Engineer: This site on a phosphotransferase from Acetobacteraceae is built largely of strands and loops, with hydrophobic side chains beside charged ones. A binder has to cover the greasy parts while leaving the polar groups with partners. Ours is a nanobody, numbered sequentially along its chain.

The target sequence: MLTRDDILRHIPHQGASCLLDAATRWDETSLEATTRLHNVPANPYRVADHLPPITGIEMAMQAAALHGALTAHETRQGWLTSVRDVLIHCDRLDNPAWDSLTIIVTRKHQAHSGMIYDFTLTAPSAGLLLGGTGTVMLPTDKPS

The starting nanobody: EVQLLESGGGEVQPGGSLRLSCAASGFTVSDHYMSWYRQAPGKQREWVSTISITGQTAYAESVKGRFTISRDNAKNTLYLQMSSLRAEDTAVYYCAKEDSKRGTIHIYPKLYWGQGTLVTVKP

The predicted pose of the binder on its target:
Amino acid sequence: MLTRDDILRHIPHQGASCLLDAATRWDETSLEATTRLHNVPANPYRVADHLPPITGIEMAMQAAALHGALTAHETRQGWLTSVRDVLIHCDRLDNPAWDSLTIIVTRKHQAHSGMIYDFTLTAPSAGLLLGGTGTVMLPTDKPS
Amino acid sequence: EVQLLESGGGEVQPGGSLRLSCAASGFTVSDHYMSWYRQAPGKQREWVSTISITGQTAYAESVKGRFTISRDNAKNTLYLQMSSLRAEDTAVYYCAKEDSKRGTIHIYPKLYWGQGTLVTVKP
């Protein structure tokens, strides 16, 4: 199990921009993380008075970055270029009935230029809140 | 035209195992998020497990480590392998299809349900 402090050592997100509290398990293809930060009023991803469901994709991308760091020693900072097969079952992520959220990411493809990850976000009792597949581009040696 | 036919329920002793099947017709199982739900007598229907289009699985905390969702794309069939069964697992189990398509975004997709199969774990 990785704590929040452990996670902060592996990904570039710092302070309140890190949306993960723990990584509970991982292997070569997948990682499970948890968060209680969906209910924190100071969360910088809040829009007005709520945390929008699309922030769950950012949670997933942070979990994928952590997975890449742990399993492939990936140090490059990538960016999300597309999502597909997205399913959303909630209007907002902040909900006091959901004590914690569980994020699962699974690497489906890895190449020098990028990665593809499946992701799900679930809550106790409510089940699947968000699912999808994301493509992450990684910097190459071409000039920027 | 969408049909979901659950089978494999029955009576079992505590600690026992069952495999539930859901034969699907009218659609391809691997093109959709597929789920299992259950409903105990007098209770609301609750989520048990989901398998995504690409095969990622998720589980309710109460069944994690004991139940396994899977699919056989050649047979167009969804499965739930249940082990270490407990009295609180007694329920009618339902297969569910999300009304979604590959490559699209769906907000609050409609669910299509089977008729259910009863699992009874003896006290």

Analyst: Every structure here, and every verdict on whether binding rises or falls, is computed rather than measured. Each candidate is made from the best design so far, the reference, and compared with it.

Engineer: Take S100->Q with I105->R, in the binder's CDR3. S100 only grazes target L87, and I105 rests on target V86. Does the pair make the binder stick better?

Analyst: No, predicted binding is far worse, and no reliable pose emerges. A charge beside a hydrophobic valine may be costly, but the two mutations cannot be separated here.

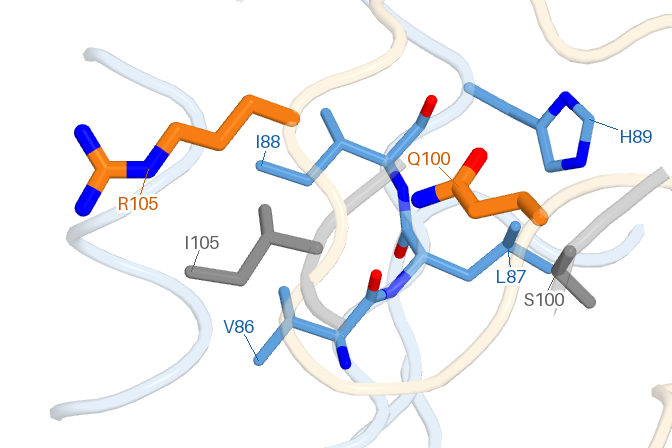
I105->R and S100->Q are laid onto the reference pose near target V86, L87, I88 and H89, with old side chains gray, new ones orange and target residues blue. The close-ups each come from a single predicted structure, whose polar contacts are dashed; the text counts only contacts that most of the models share.

Engineer: Binder Q56, in CDR2, lies against target I104, D118, F119 and T120, hydrogen bonding to T106, T120 and the D118 backbone. Binder P109, in CDR3, touches target L87 and H89. Which way does binding move with Q56->T and P109->A?

Analyst: Downward, in the prediction, with the pose uncertain. Lost glutamine bonds or lost proline packing could each contribute.

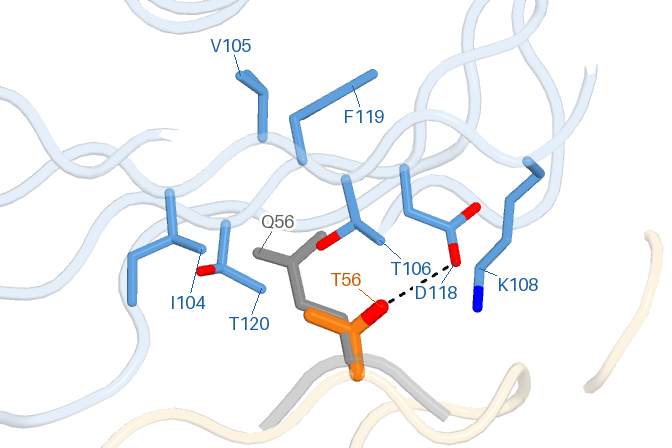
Q56->T is shown with target I104, T106, D118 and T120.

Engineer: Binder T54, in CDR2, hydrogen bonds to target D118 and, through its backbone, to K108. The backbone of binder G103, in CDR3, bonds to target D85. What do T54->K and G103->R do to the bound state?

Analyst: It is predicted to be strongly destabilised, and the binder cannot be placed with confidence. Long side chains may not fit where small residues bring the backbone so close.

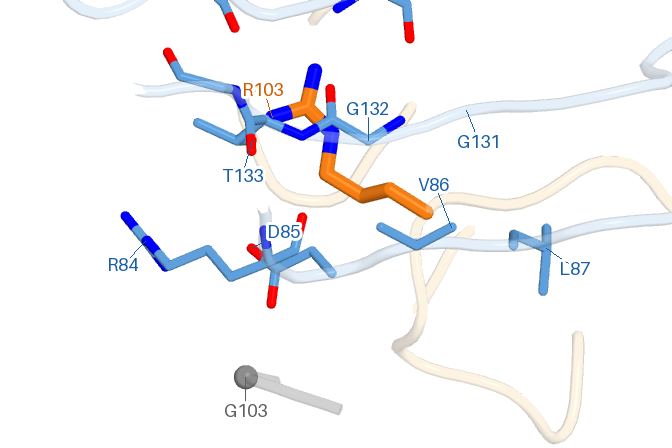
G103->R is laid onto the reference pose near target R84, D85 and V86.

Engineer: In CDR3, R102 scarcely reaches target D85, while T104 pairs backbone to backbone with target D85 and V86. Is the candidate with R102->D and T104->I better, worse or the same?

Analyst: Worse for predicted binding, with no dependable pose. Aspartate might be repelled by target D85, or isoleucine might disturb the pairing.

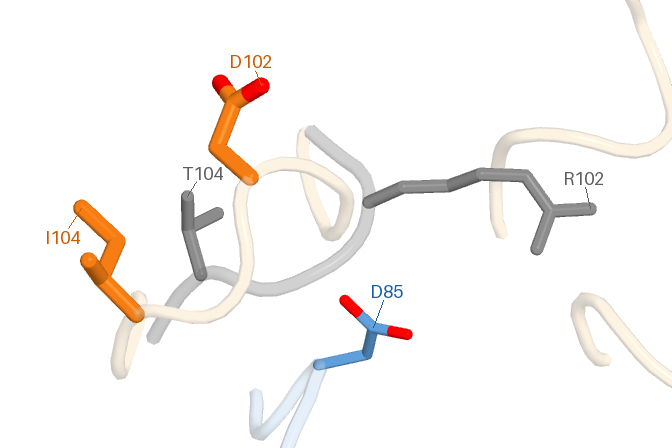
T104->I and R102->D are shown with target D85.

Engineer: Binder I107, in CDR3, leans on target I88. Does I107->Q give better affinity than the reference has?

Analyst: No, poorer predicted affinity, so the start remains the reference. The pose is unresolved, but a polar amide may weaken a hydrophobic contact that this particular design relies on.

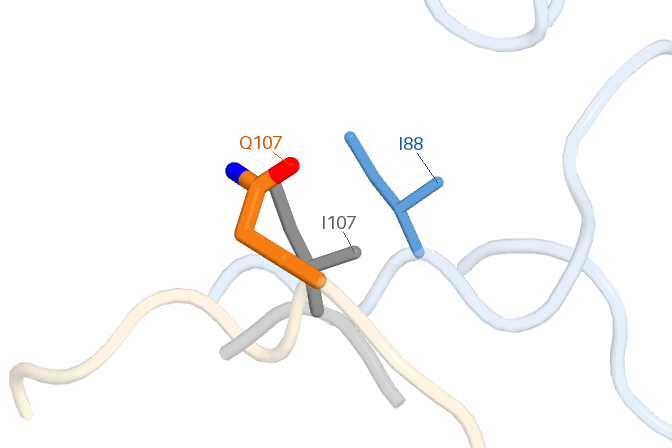
I107->Q is shown beside target I88.

Engineer: Its neighbour H106 makes backbone hydrogen bonds with the backbone of target V86 and I88. Does H106->V make the binder stick better?

Analyst: Yes, it improves predicted binding and is carried forward. The same bonds remain. Valine favors an extended strand shape, so it plausibly helps hold CDR3 ready to pair with the target strand.

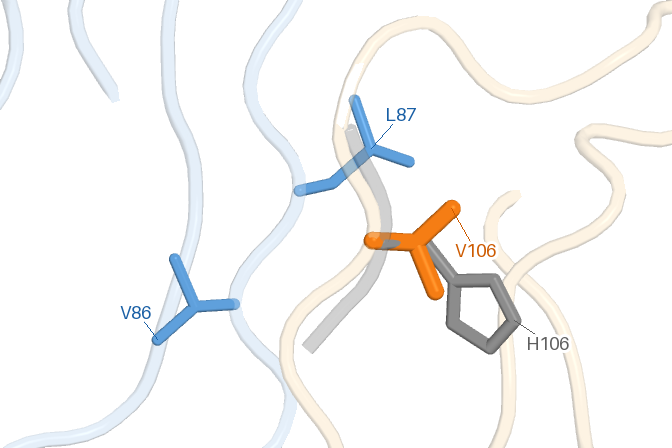
H106->V is shown with target V86 and L87.

Engineer: Binder A58, in CDR2, makes only glancing contact with target T120 and T122, and P109 sits on target L87 and H89. Where does binding go with A58->Y and P109->M?

Analyst: Sharply downward, as computed, leaving no trustworthy pose. Tyrosine may be too bulky for the alanine's space, though the proline replacement could also matter.

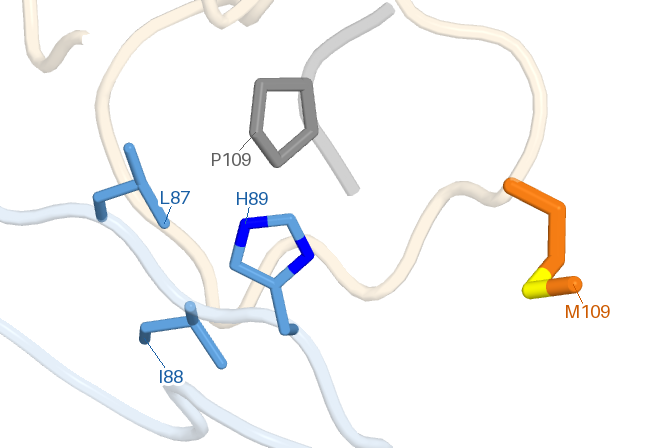
P109->M is laid onto the reference pose near target L87, I88 and H89.

Engineer: Binder T54 still bonds to target K108 and D118, and P109 still meets target L87 and H89. How do T54->D and P109->L affect the bound state?

Analyst: The modelled complex is greatly destabilised and its geometry unclear. An acid next to target D118 could be repelled, but the leucine's share is unknown.

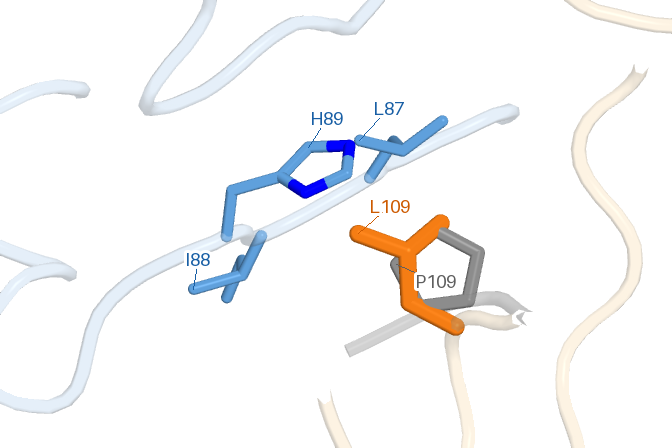
P109->L is laid onto the reference pose near target L87, I88 and H89.

Engineer: And T54->G alone, removing the side chain that bonds to target D118: better, worse or the same?

Analyst: Better, by prediction, and it becomes the reference. G54 keeps the backbone bond to target K108, while binder Q56 gains contact with target I104 and a bond to the target T106 backbone. Removing bulk may let CDR2 settle closer, which would also fit the lysine and aspartate results.

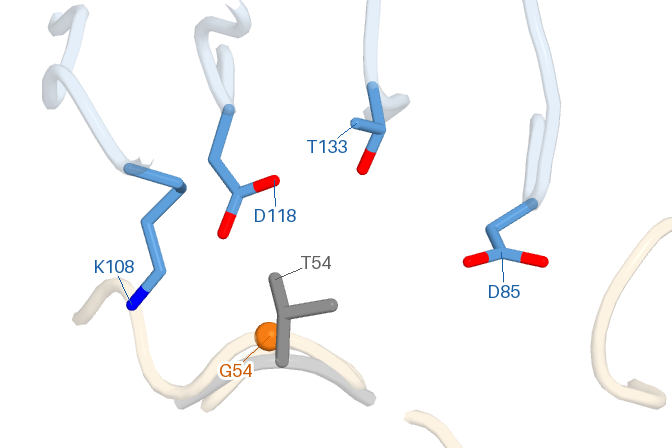
T54->G is shown with target D85, K108, D118 and T133.

Engineer: Binder T104 pairs with the backbone of target D85 and V86, and binder I107 touches target I88. Do T104->I and I107->R give better affinity?

Analyst: No, computed affinity is poorer. R107 keeps the contact with target I88, bonds to the C90 backbone and forms a salt bridge with D91, but the new isoleucine loses the pairing with target D85. That loss may outweigh an exposed salt bridge.

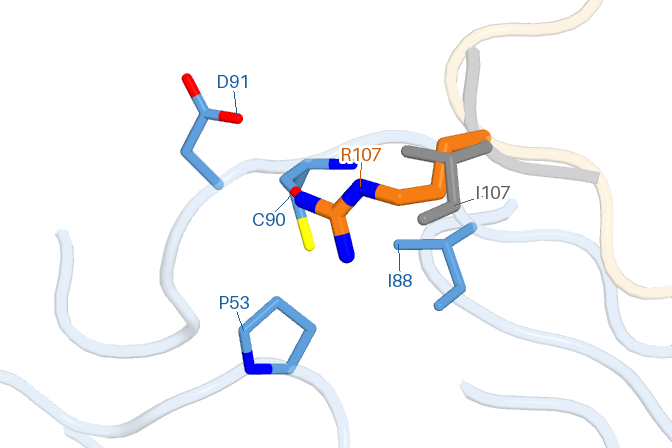
I107->R is shown with target P53, I88, C90 and D91.

Engineer: Binder Q56 spans target I104, T106 and D118 through T120. In CDR3, Y108 pairs with the target I88 backbone, lies along H89, C90 and D91, and bonds to D91. Do Q56->T and Y108->N make the binder stick better?

Analyst: Yes, predicted binding improves, and both are kept. T56 touches target I104 and T120 and bonds to T106 and D118, and binder S52 gains a bond to D118 too. N108 retains the pairing with target I88 and a bond to D91. Compact polar residues may suffice here, though neither earns the credit alone.

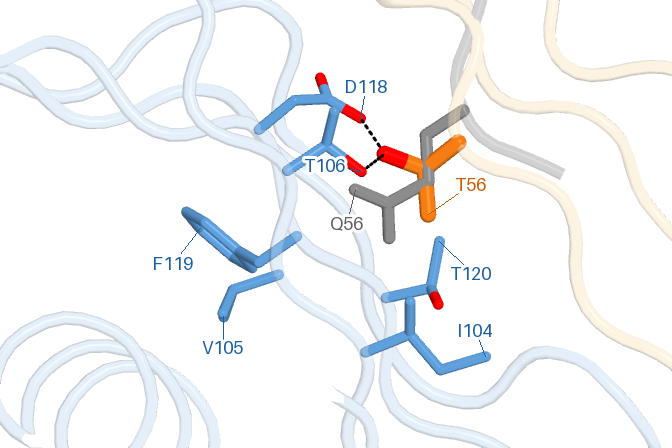
Q56->T is shown among target I104, T106, D118 and T120.

Engineer: Binder T104 has its backbone bonds to target D85 and V86, and P109 its contacts with target L87 and H89. Which direction does binding take with T104->M and P109->V?

Analyst: Downward, in the model. Both positions keep those contacts. Elsewhere, binder N108 loses its bond to target D91, while the binder T56 backbone gains one to target D118. The contacts do not clearly explain the decline.

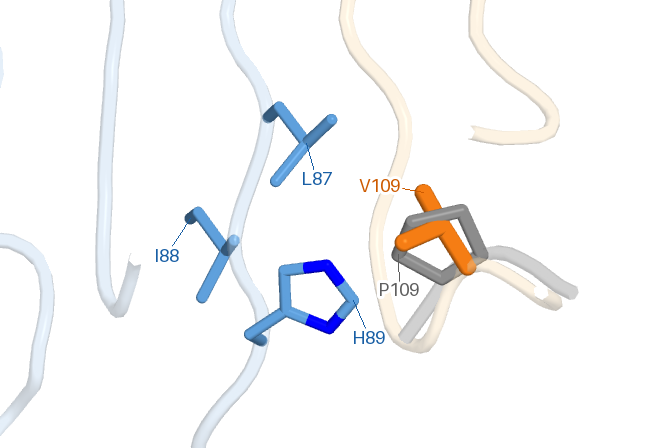
P109->V is shown with target L87, I88 and H89.

Engineer: Binder E98, in CDR3, rests on target L87 and hydrogen bonds to H89, while I107 meets target I88. What is the impact of E98->L and I107->Q on the bound state?

Analyst: It is predicted to be stabilised, and both enter the reference. L98 lies against target L87 and H89, Q107 still touches target I88, and framework W47 gains contact with target A126. Leucine probably suits this greasy patch better than a charge does. I107->Q alone was unfavorable earlier, which points toward the leucine, but the background has since changed.

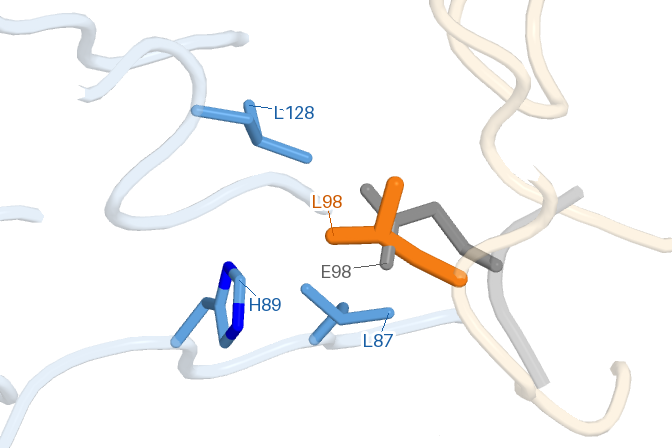
E98->L is shown with target L87, H89 and L128.

Engineer: Binder L98 and P109 both contact target L87 and H89. Is the candidate with L98->Y and P109->M better, worse or the same?

Analyst: Better for predicted binding, so both are carried forward. Y98 keeps those contacts and reaches target L128, while M109 lies on target H89 and C90. Binder S100 now meets target L87, and Q107 bonds to the target C90 backbone, although framework E61 nears the like charge of target E32. The larger pair may cover the patch more fully.

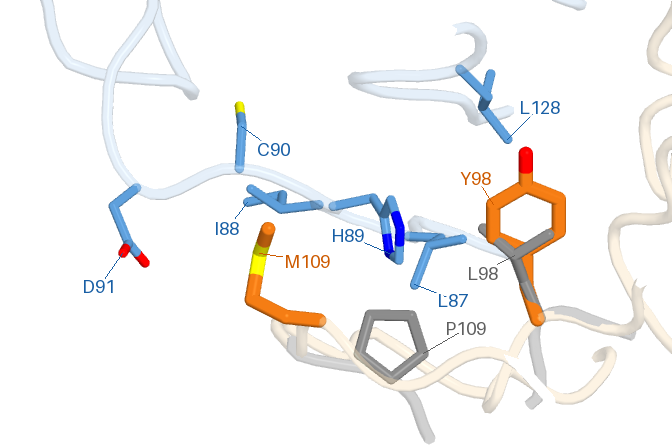
L98->Y and P109->M are shown with target L87, H89, C90 and L128.

Engineer: Binder I53, in CDR2, touches target D85, and I105 touches target V86. Do I53->L and I105->R improve affinity over the reference?

Analyst: No, predicted affinity is poorer. Both contacts persist, but binder V106 loses its packing against target L87, and binder E61 moves away from target E32. Both candidates containing I105->R fall behind, suggesting that isoleucine suits this strand better, though neither isolates it.

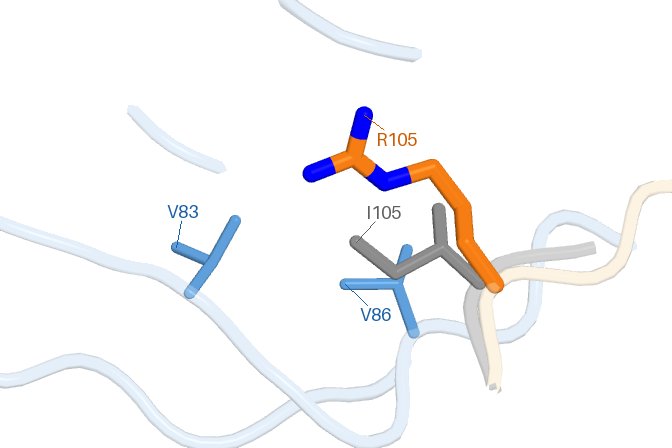
I105->R is shown with target V83 and V86.

Engineer: Binder Y33, in CDR1, bonds to the backbone of target D85, G131 and G132 and nestles against L87, L128 and G131. Binder Y98 covers target L87, H89 and L128. Do Y33->L and Y98->H make the binder stick better?

Analyst: No, predicted binding is much worse, with no convincing pose. Leucine cannot replace the tyrosine hydroxyl's hydrogen bonds, and histidine offers a smaller, more polar ring. Either could undermine the interface.

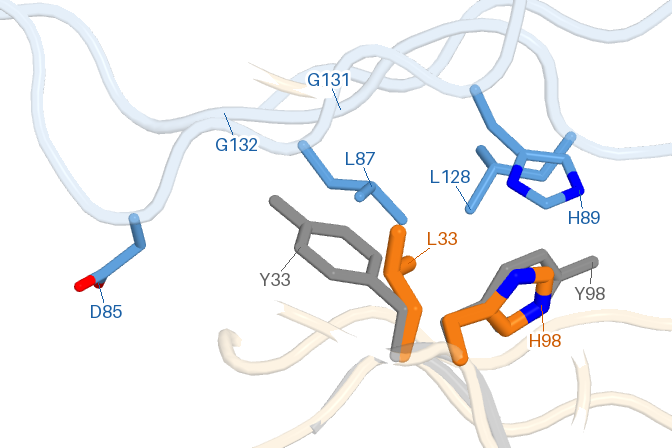
Y33->L and Y98->H are laid onto the reference pose near target D85, L87, H89, L128, G131 and G132.

Engineer: Which design ranks highest overall?

Analyst: The one carrying T54->G, Q56->T, E98->Y, H106->V, I107->Q, Y108->N and P109->M relative to the start, which it far surpasses in predicted binding.

Its sequence: EVQLLESGGGEVQPGGSLRLSCAASGFTVSDHYMSWYRQAPGKQREWVSTISIGGTTAYAESVKGRFTISRDNAKNTLYLQMSSLRAEDTAVYYCAKYDSKRGTIVQNMKLYWGQGTLVTVKP

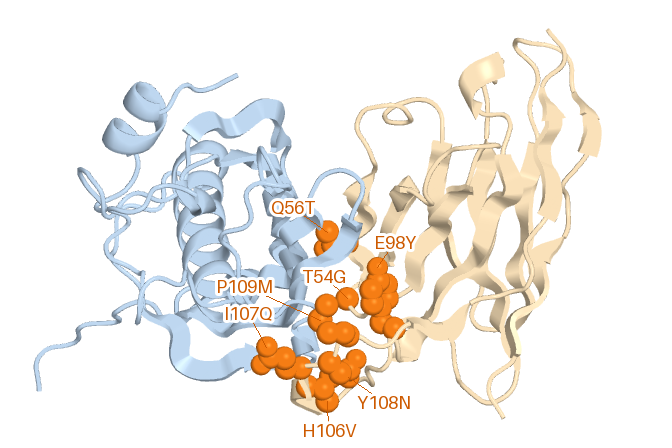
The final complex is shown with the target pale blue, the binder pale orange and side chains that differ from the start as orange spheres.

Engineer: What does this target want from a binder?

Analyst: The predictions favor a CDR3 that pairs as a strand with target D85 through I88, using beta-branched T104, I105 and V106, with N108 continuing the backbone bonds. They favor aromatic cover for target L87 and L128 from binder Y33 and Y98, with M109 alongside on target H89 and C90. In CDR2, they favor glycine at 54 and small hydroxyl residues, S52 and T56, facing target D118. Framework W47 also covers target T122 and S125 through G127, though no candidate changes it.

The predictions discourage charge at binder 54 or 105, bulk at 58 or 103, and replacing binder T104 or Y33, although those warnings all come from paired mutations. Context matters: Q56->T, I107->Q and P109->M each appear in both a losing and a winning candidate, so one poor prediction need not rule a residue out.